The target was a bacterial 4Fe-4S ferredoxin-type domain-containing protein, or possibly one domain of it: MEKQGLLIDYEFCTGCHSCEVACKQEHEYPAGKWGIKVNEFTQQISEKRMEITYLPFPTDLCNLCHQRTSHGELPACVKHCQAACMTFGNITDLVASMVKKPKMVLFSPK

The starting design was a minibinder of 65 residues: DEEDLKRIVLEIAEEVLGKDVEIEEYPLKEGIIFKVASKKGNYIQIGFSEEIDEEAVREILEALR

In silico complex, binder last:
Amino acid sequence: MEKQGLLIDYEFCTGCHSCEVACKQEHEYPAGKWGIKVNEFTQQISEKRMEITYLPFPTDLCNLCHQRTSHGELPACVKHCQAACMTFGNITDLVASMVKKPKMVLFSPK
Amino acid sequence: DEEDLKRIVLEIAEEVLGKDVEIEEYPLKEGIIFKVASKKGNYIQIGFSEEIDEEAVREILEALR
């Protein structure tokens, strides 16, 4: 089976944290444990300009939502992302999508 | 260790894409992003929390090639 991944287009992420809550509820993680966390970081876009960016970041607890994806359903974080900035799929398909967009990060959790 | 992770990713990238690759690391609170760029202009961003799945990295970079 080809490896699968989670592609995140952080250009459009609003930092709403819906992915964090959806993942936590789906997997019933206890307080302080998260399968995905929204990172806030700054990027220097020119010599004198900085931009604040939000990036949903799968943690080491992420298993690509196996209990859902093994039954043909989308990961909870993907289903509940209000900006629709996350894509689940085969690595080959996701890489093809990234070539067209500069602000994308691919994750392939174990 | 971020330097060990960078070395692993660079080694795989050189095997798959050739010796004219560059890697930038971008550490974040939850993990690290590696920007892998070739001299031919191809580039990709790959994120990792604490461990690298080398097989996944290889498959990703082969798909980029």

The site combined strands, loops and a helical patch. The binder's third strand paired with the target through backbone hydrogen bonds from Gln45 and Gly47 to target Leu106. Its second helix lay against target Ile91, Val95 and Leu106, while the loop carrying binder Leu28 and Glu30 covered target Phe41 and Phe57. Charged target residues, including Lys3, Asp60 and Lys110, also met the binder. All structures described here were computed models, and the binding outcomes were predicted from them rather than measured.

Each mutant was built on, and compared with, the reference, meaning the best design up to that point. Replacements always refer to binder positions.

The mutant I46W/I60H was a far poorer predicted binder than the starting design. Binder Ile60, on the second helix, had rested against target Ile91 and Leu106, whereas Ile46, on the third strand, only grazed target Val105 and Leu106. The mutant could not be placed reliably on the target, so its contacts were unknown. A polar histidine may have suited the hydrophobic patch badly, or the bulky tryptophan may have disturbed the binder's fold.

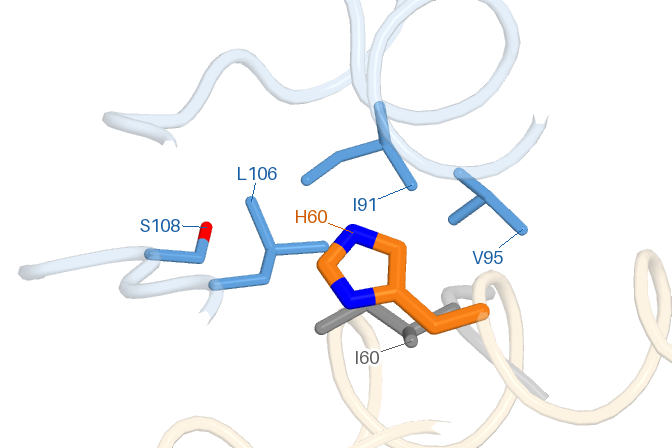
I60H laid onto the reference pose near target Ile91, Val95, Leu106 and Ser108, with the old side chain gray, the new one orange and target residues blue. Dashes in these pictures mark polar contacts in a single prediction; the text follows the consensus of the predictions, so the two can differ.

Y26V/I44L left predicted affinity about the same, and the reference was kept. Neither tyrosine nor valine at binder position 26, on the first strand, made a lasting target contact in this comparison. On the third strand, Ile44 had touched target Val95 and Met98, while leucine reached only Met98, suggesting that the Val95 contact was dispensable.

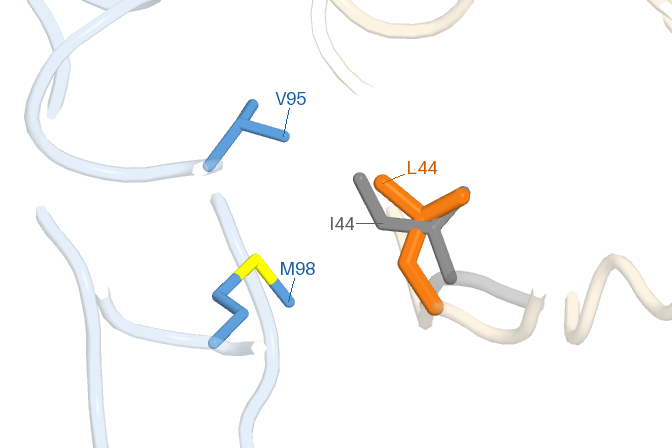
I44L beside target Val95 and Met98.

I32F/I60R underperformed severely in silico. Binder Ile32, on the second strand, had only brushed target Phe57, and no trustworthy complex emerged for the mutant. Arginine at position 60 would have brought a charge to the nonpolar surface of target Ile91 and Leu106. Two unfavorable mutants now shared the loss of Ile60, although each carried another replacement that could have contributed.

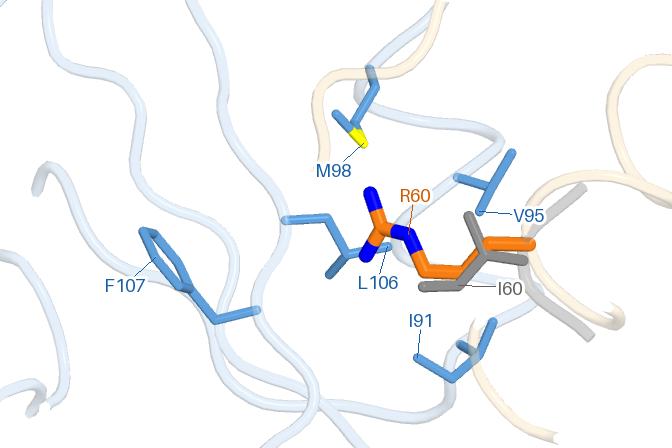
I60R laid onto the reference pose, with target Ile91, Val95, Met98, Leu106 and Phe107.

Y43F/E59D was predicted to be harmless but brought no gain, so it was not retained. Without its hydroxyl, binder residue 43 lost a hydrogen bond to the backbone of target Pro102, but the ring lay along Lys100, Lys101 and Pro102. Shortening binder Glu59 removed a hydrogen bond to the backbone of target Lys3. Either these bonds mattered little, or the broader ring contact compensated.

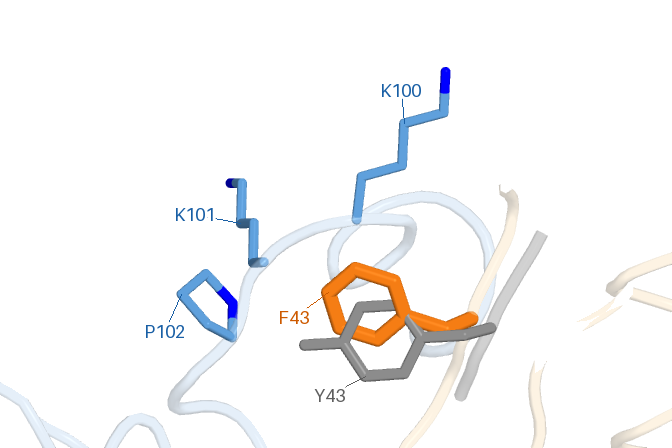
Y43F with target Lys100, Lys101 and Pro102.

With L28F/E50K, predicted affinity was higher, and this mutant became the reference. Binder Phe28 kept the leucine's contacts with target Phe41 and Phe57 and added Asn39, plausibly because a broad ring fitted this aromatic surface. In another binder loop, Glu50 had sat close to the like-charged target Asp60, and lysine turned that repulsion into a salt bridge. Binder Gln45 also gained a hydrogen bond to target Gln43, while bonds to the target backbone at Pro102 and Asp60 were lost. Both replacements made chemical sense, but their contributions could not be separated.

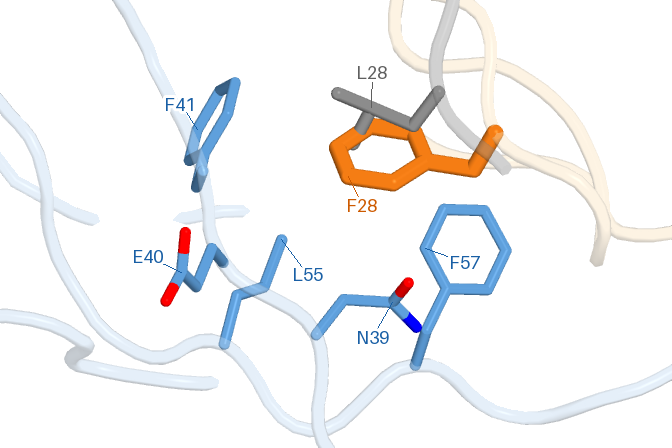
L28F among target Asn39, Glu40, Phe41, Leu55 and Phe57.

I46L/K50F underperformed the new reference in silico. Leucine at binder position 46 stayed as marginal to target Val105 and Leu106 as isoleucine had been. Phenylalanine at position 50, however, gave up the salt bridge to target Asp60 and found no stable partner. That loss seemed the likelier cause, although binder Tyr26 and Ile33 also lost contacts they had by then formed with target Phe41.

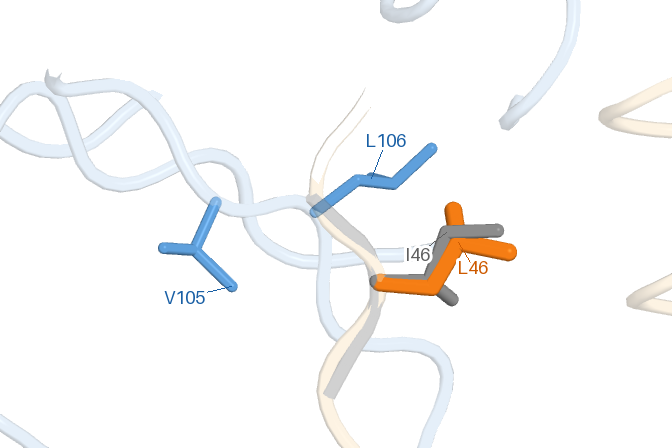
I46L next to target Val105 and Leu106.

S49E/K50R was predicted to be harmful. Binder Ser49 had touched target Thr59 and Asp60, and glutamate instead met Pro58, Thr59 and Pro109. Binder Arg50 still lay against Asp60 but formed no salt bridge, so keeping a positive charge did not preserve the pairing. The arginine's different geometry, or a new acid so near Asp60, may have been responsible.

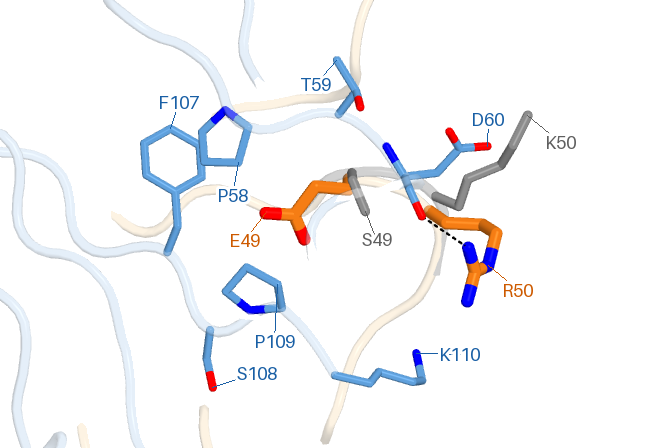
S49E/K50R with target Pro58, Thr59, Asp60 and the stretch from Phe107 to Lys110.

I44V/A56V outperformed the reference in silico and was carried forward, together with L28F/E50K. On the second helix, binder Ala56 had reached only target Lys3, whereas valine also met Ile91 and Ser108, probably filling space at the edge of the hydrophobic patch. Binder Val44 kept target Met98 and released Val95. Elsewhere, binder Tyr43 gained a hydrogen bond to the backbone of target Lys103 and binder Glu59 gained one to target Thr92, while a salt bridge to target Lys110 disappeared. The added packing at position 56 was an attractive explanation, but it was not tested alone.

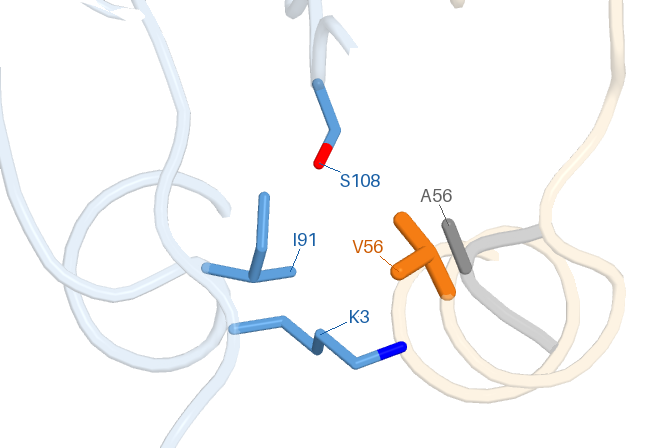
A56V with target Lys3, Ile91 and Ser108.

Predicted affinity was lower for Y26N/A63G. In the current reference, binder Tyr26 lay on target Phe41 and Gln43, and the smaller, polar asparagine held neither. Removing the methyl group of binder Ala63 left only a glancing approach to target Val95 and Val99, and glycine also tends to destabilize helices. Either loss could have mattered.

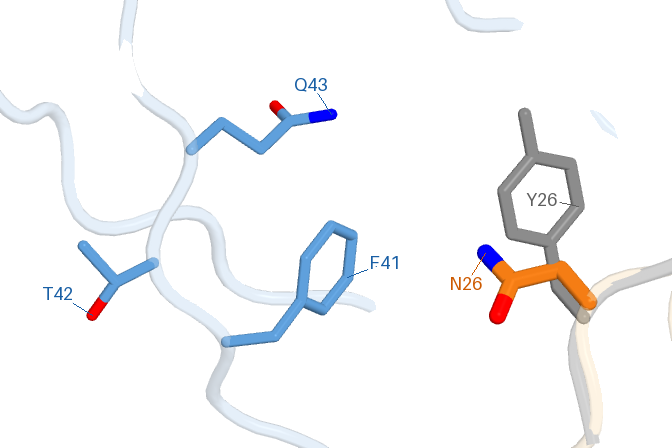
Y26N near target Phe41, Thr42 and Gln43.

Y43F/Q45N was a much poorer predicted binder. Binder Gln45 had formed hydrogen bonds with target Tyr10 and Gln43. Asparagine, one methylene shorter, lost both, although it kept the bonds to the target backbone at Met104 and Leu106. Binder Phe43 stayed on target Pro102 but could not bond to Lys103, and binder Tyr26 and Ile33 slipped off target Phe41. Since Y43F had been tolerated in an earlier background, suspicion fell mainly on position 45.

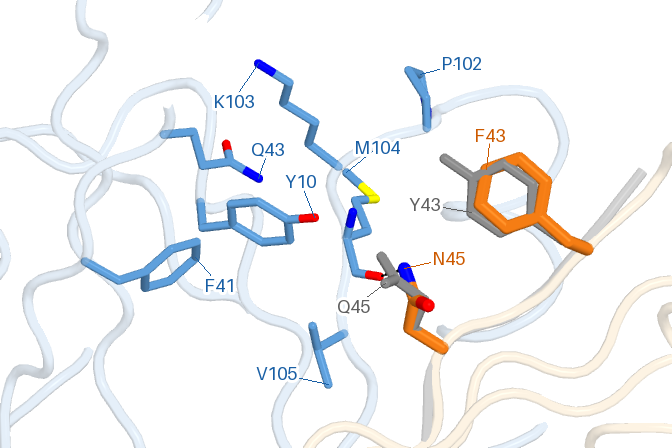
Y43F/Q45N with target Tyr10, Phe41, Gln43 and the stretch from Pro102 to Val105.

Q45N/S49A also lowered predicted affinity sharply. Alanine preserved the contacts of binder Ser49 with target Thr59 and Asp60, while Asn45 again failed to bond with target Tyr10 and Gln43, and binder Tyr26 again lost its packing. The same pattern with a different accompanying replacement strengthened the inference that glutamine's reach mattered. Strand pairing survived in both mutants, but apparently was not enough.

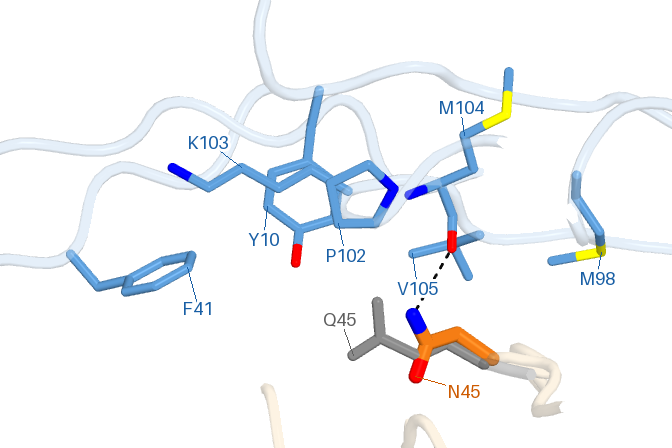
Q45N with target residues including Tyr10, Phe41, Met104 and Val105.

S49G/I60K was predicted to be very harmful. Binder Ile60, which in this reference sat against target Val95 and Leu106, became a lysine with no persistent contact, and the binder shifted on the target. Gly49 retained only a faint contact with target Asp60. Extra loop flexibility may have contributed, but histidine, arginine and lysine at position 60 had now all accompanied large predicted losses, consistent with a need for a nonpolar side chain.

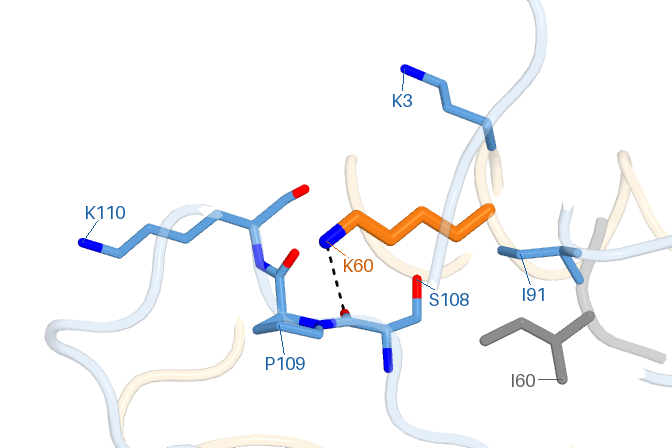
I60K, with the reference binder laid onto the new pose, near target Lys3, Ile91, Ser108, Pro109 and Lys110.

In silico, Y43R/F48E underperformed by a wide margin. Binder Tyr43 had rested on target Pro102 and bonded to the backbone of Lys103, while binder Phe48 only skimmed target Phe57 and Phe107. The mutant had no dependable modeled placement, so contacts could not explain the result. Exchanging two aromatic residues for charged ones may have destabilized the third strand, since a side chain with little target contact can still support the fold.

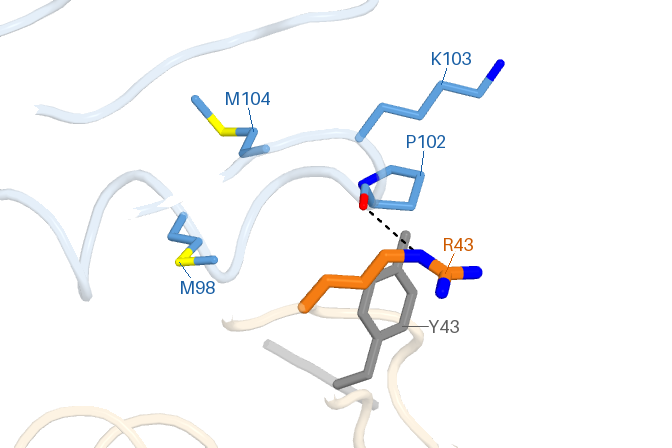
Y43R with target Met98, Pro102, Lys103 and Met104.

V56F/E59W made a poorer predicted binder. Phenylalanine at binder position 56 kept the valine's contacts and added target Leu106 and Phe107. Tryptophan at position 59 stayed on target Ile91 but lost the glutamate's hydrogen bond to Thr92. Touching more of the target was therefore no guarantee of improvement. Two large rings may have crowded the helix, or the lost bond may have outweighed the added packing.

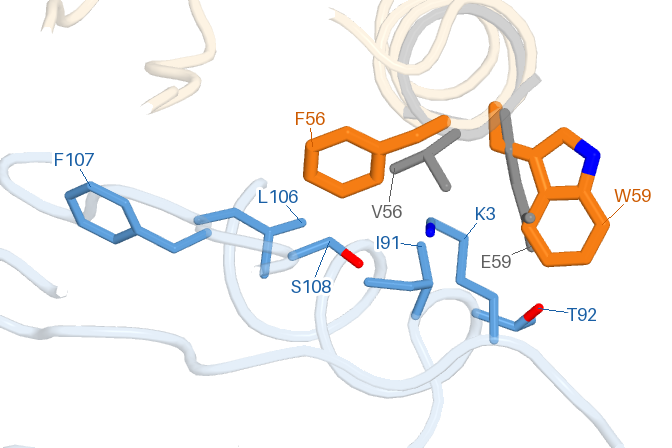
V56F/E59W with target Lys3, Ile91, Thr92, Leu106, Phe107 and Ser108.

Predicted affinity was essentially unchanged by E30A/I46L, and the reference stood. Alanine at binder position 30 kept target Phe57 and Thr59 but gave up contact with Lys37 and a hydrogen bond to Asn39. Such polar interactions can be worth little when water competes for them. Binder Leu46 again made scant contact, and its apparent neutrality here suggested that K50F had been the costly part of I46L/K50F.

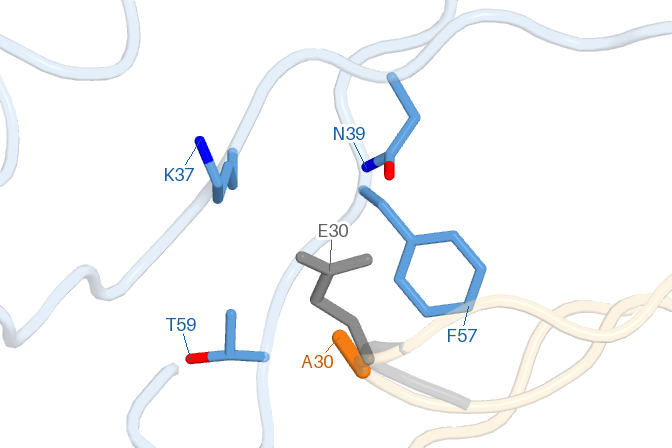
E30A beside target Lys37, Asn39, Phe57 and Thr59.

Y26L/E59K underperformed the reference in silico. Leucine, like asparagine before it, did not reproduce the packing of binder Tyr26 on target Phe41 and Gln43, suggesting that hydrophobicity alone was insufficient there. Binder Lys59 lost the glutamate's contact with target Ile91 and its hydrogen bond to Thr92, merely brushing Glu2 and Thr92. The bond from binder Gln45 to target Gln43 vanished too, leaving several possible causes.

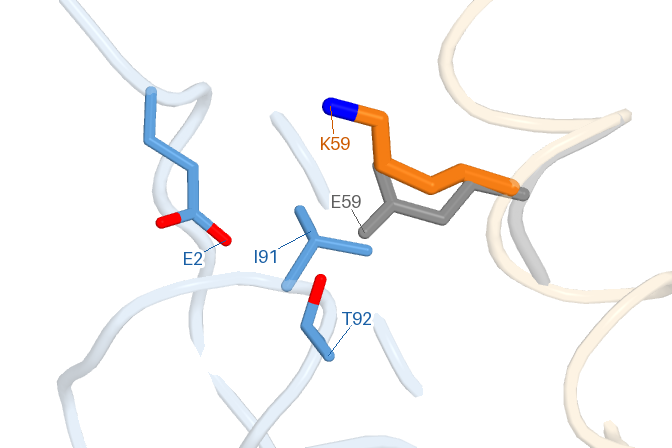
E59K near target Glu2, Ile91 and Thr92.

The best design carried L28F/I44V/E50K/A56V and was a far better predicted binder than the start, with a confidently modeled interface: DEEDLKRIVLEIAEEVLGKDVEIEEYPFKEGIIFKVASKKGNYVQIGFSKEIDEEVVREILEALR

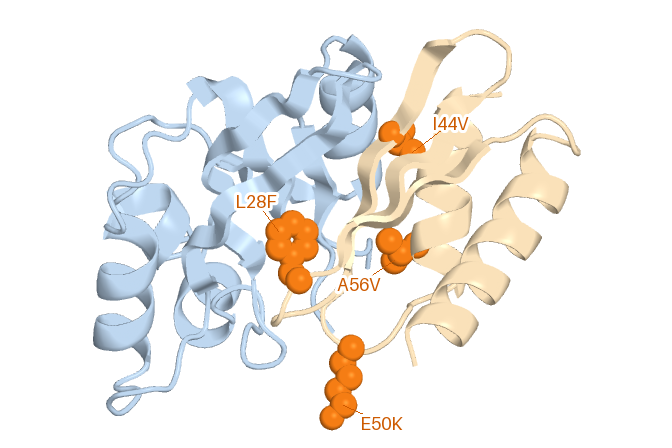
The whole final complex, with the target pale blue, the binder pale orange and the side chains of L28F/I44V/E50K/A56V as orange spheres.

Taken together, the predictions favored a binder whose third strand paired with target Leu106, with glutamine at position 45 long enough to reach target Tyr10 and Gln43. On the second helix they favored modest nonpolar side chains, Val56, Ile60 and Ala63, against target Ile91, Val95 and Leu106, with binder Glu59 bonding to target Thr92. Over target Phe41 and Phe57 they favored the binder's aromatic Tyr26 and Phe28, supported by Ile33. Lysine was the preferred residue tried at binder position 50, near target Asp60, although its salt bridge was not among the final model's steady contacts. Binder positions 30, 44 and 46 tolerated some modest changes.

Because replacements came in pairs, these assignments remained inferences. The predictions argued most strongly against a polar or charged residue at binder position 60, a shorter side chain at 45, and charges replacing the aromatic pair at 43 and 48. They also disfavored losing the ring at 26 once it had engaged the target, or putting large rings at both 56 and 59.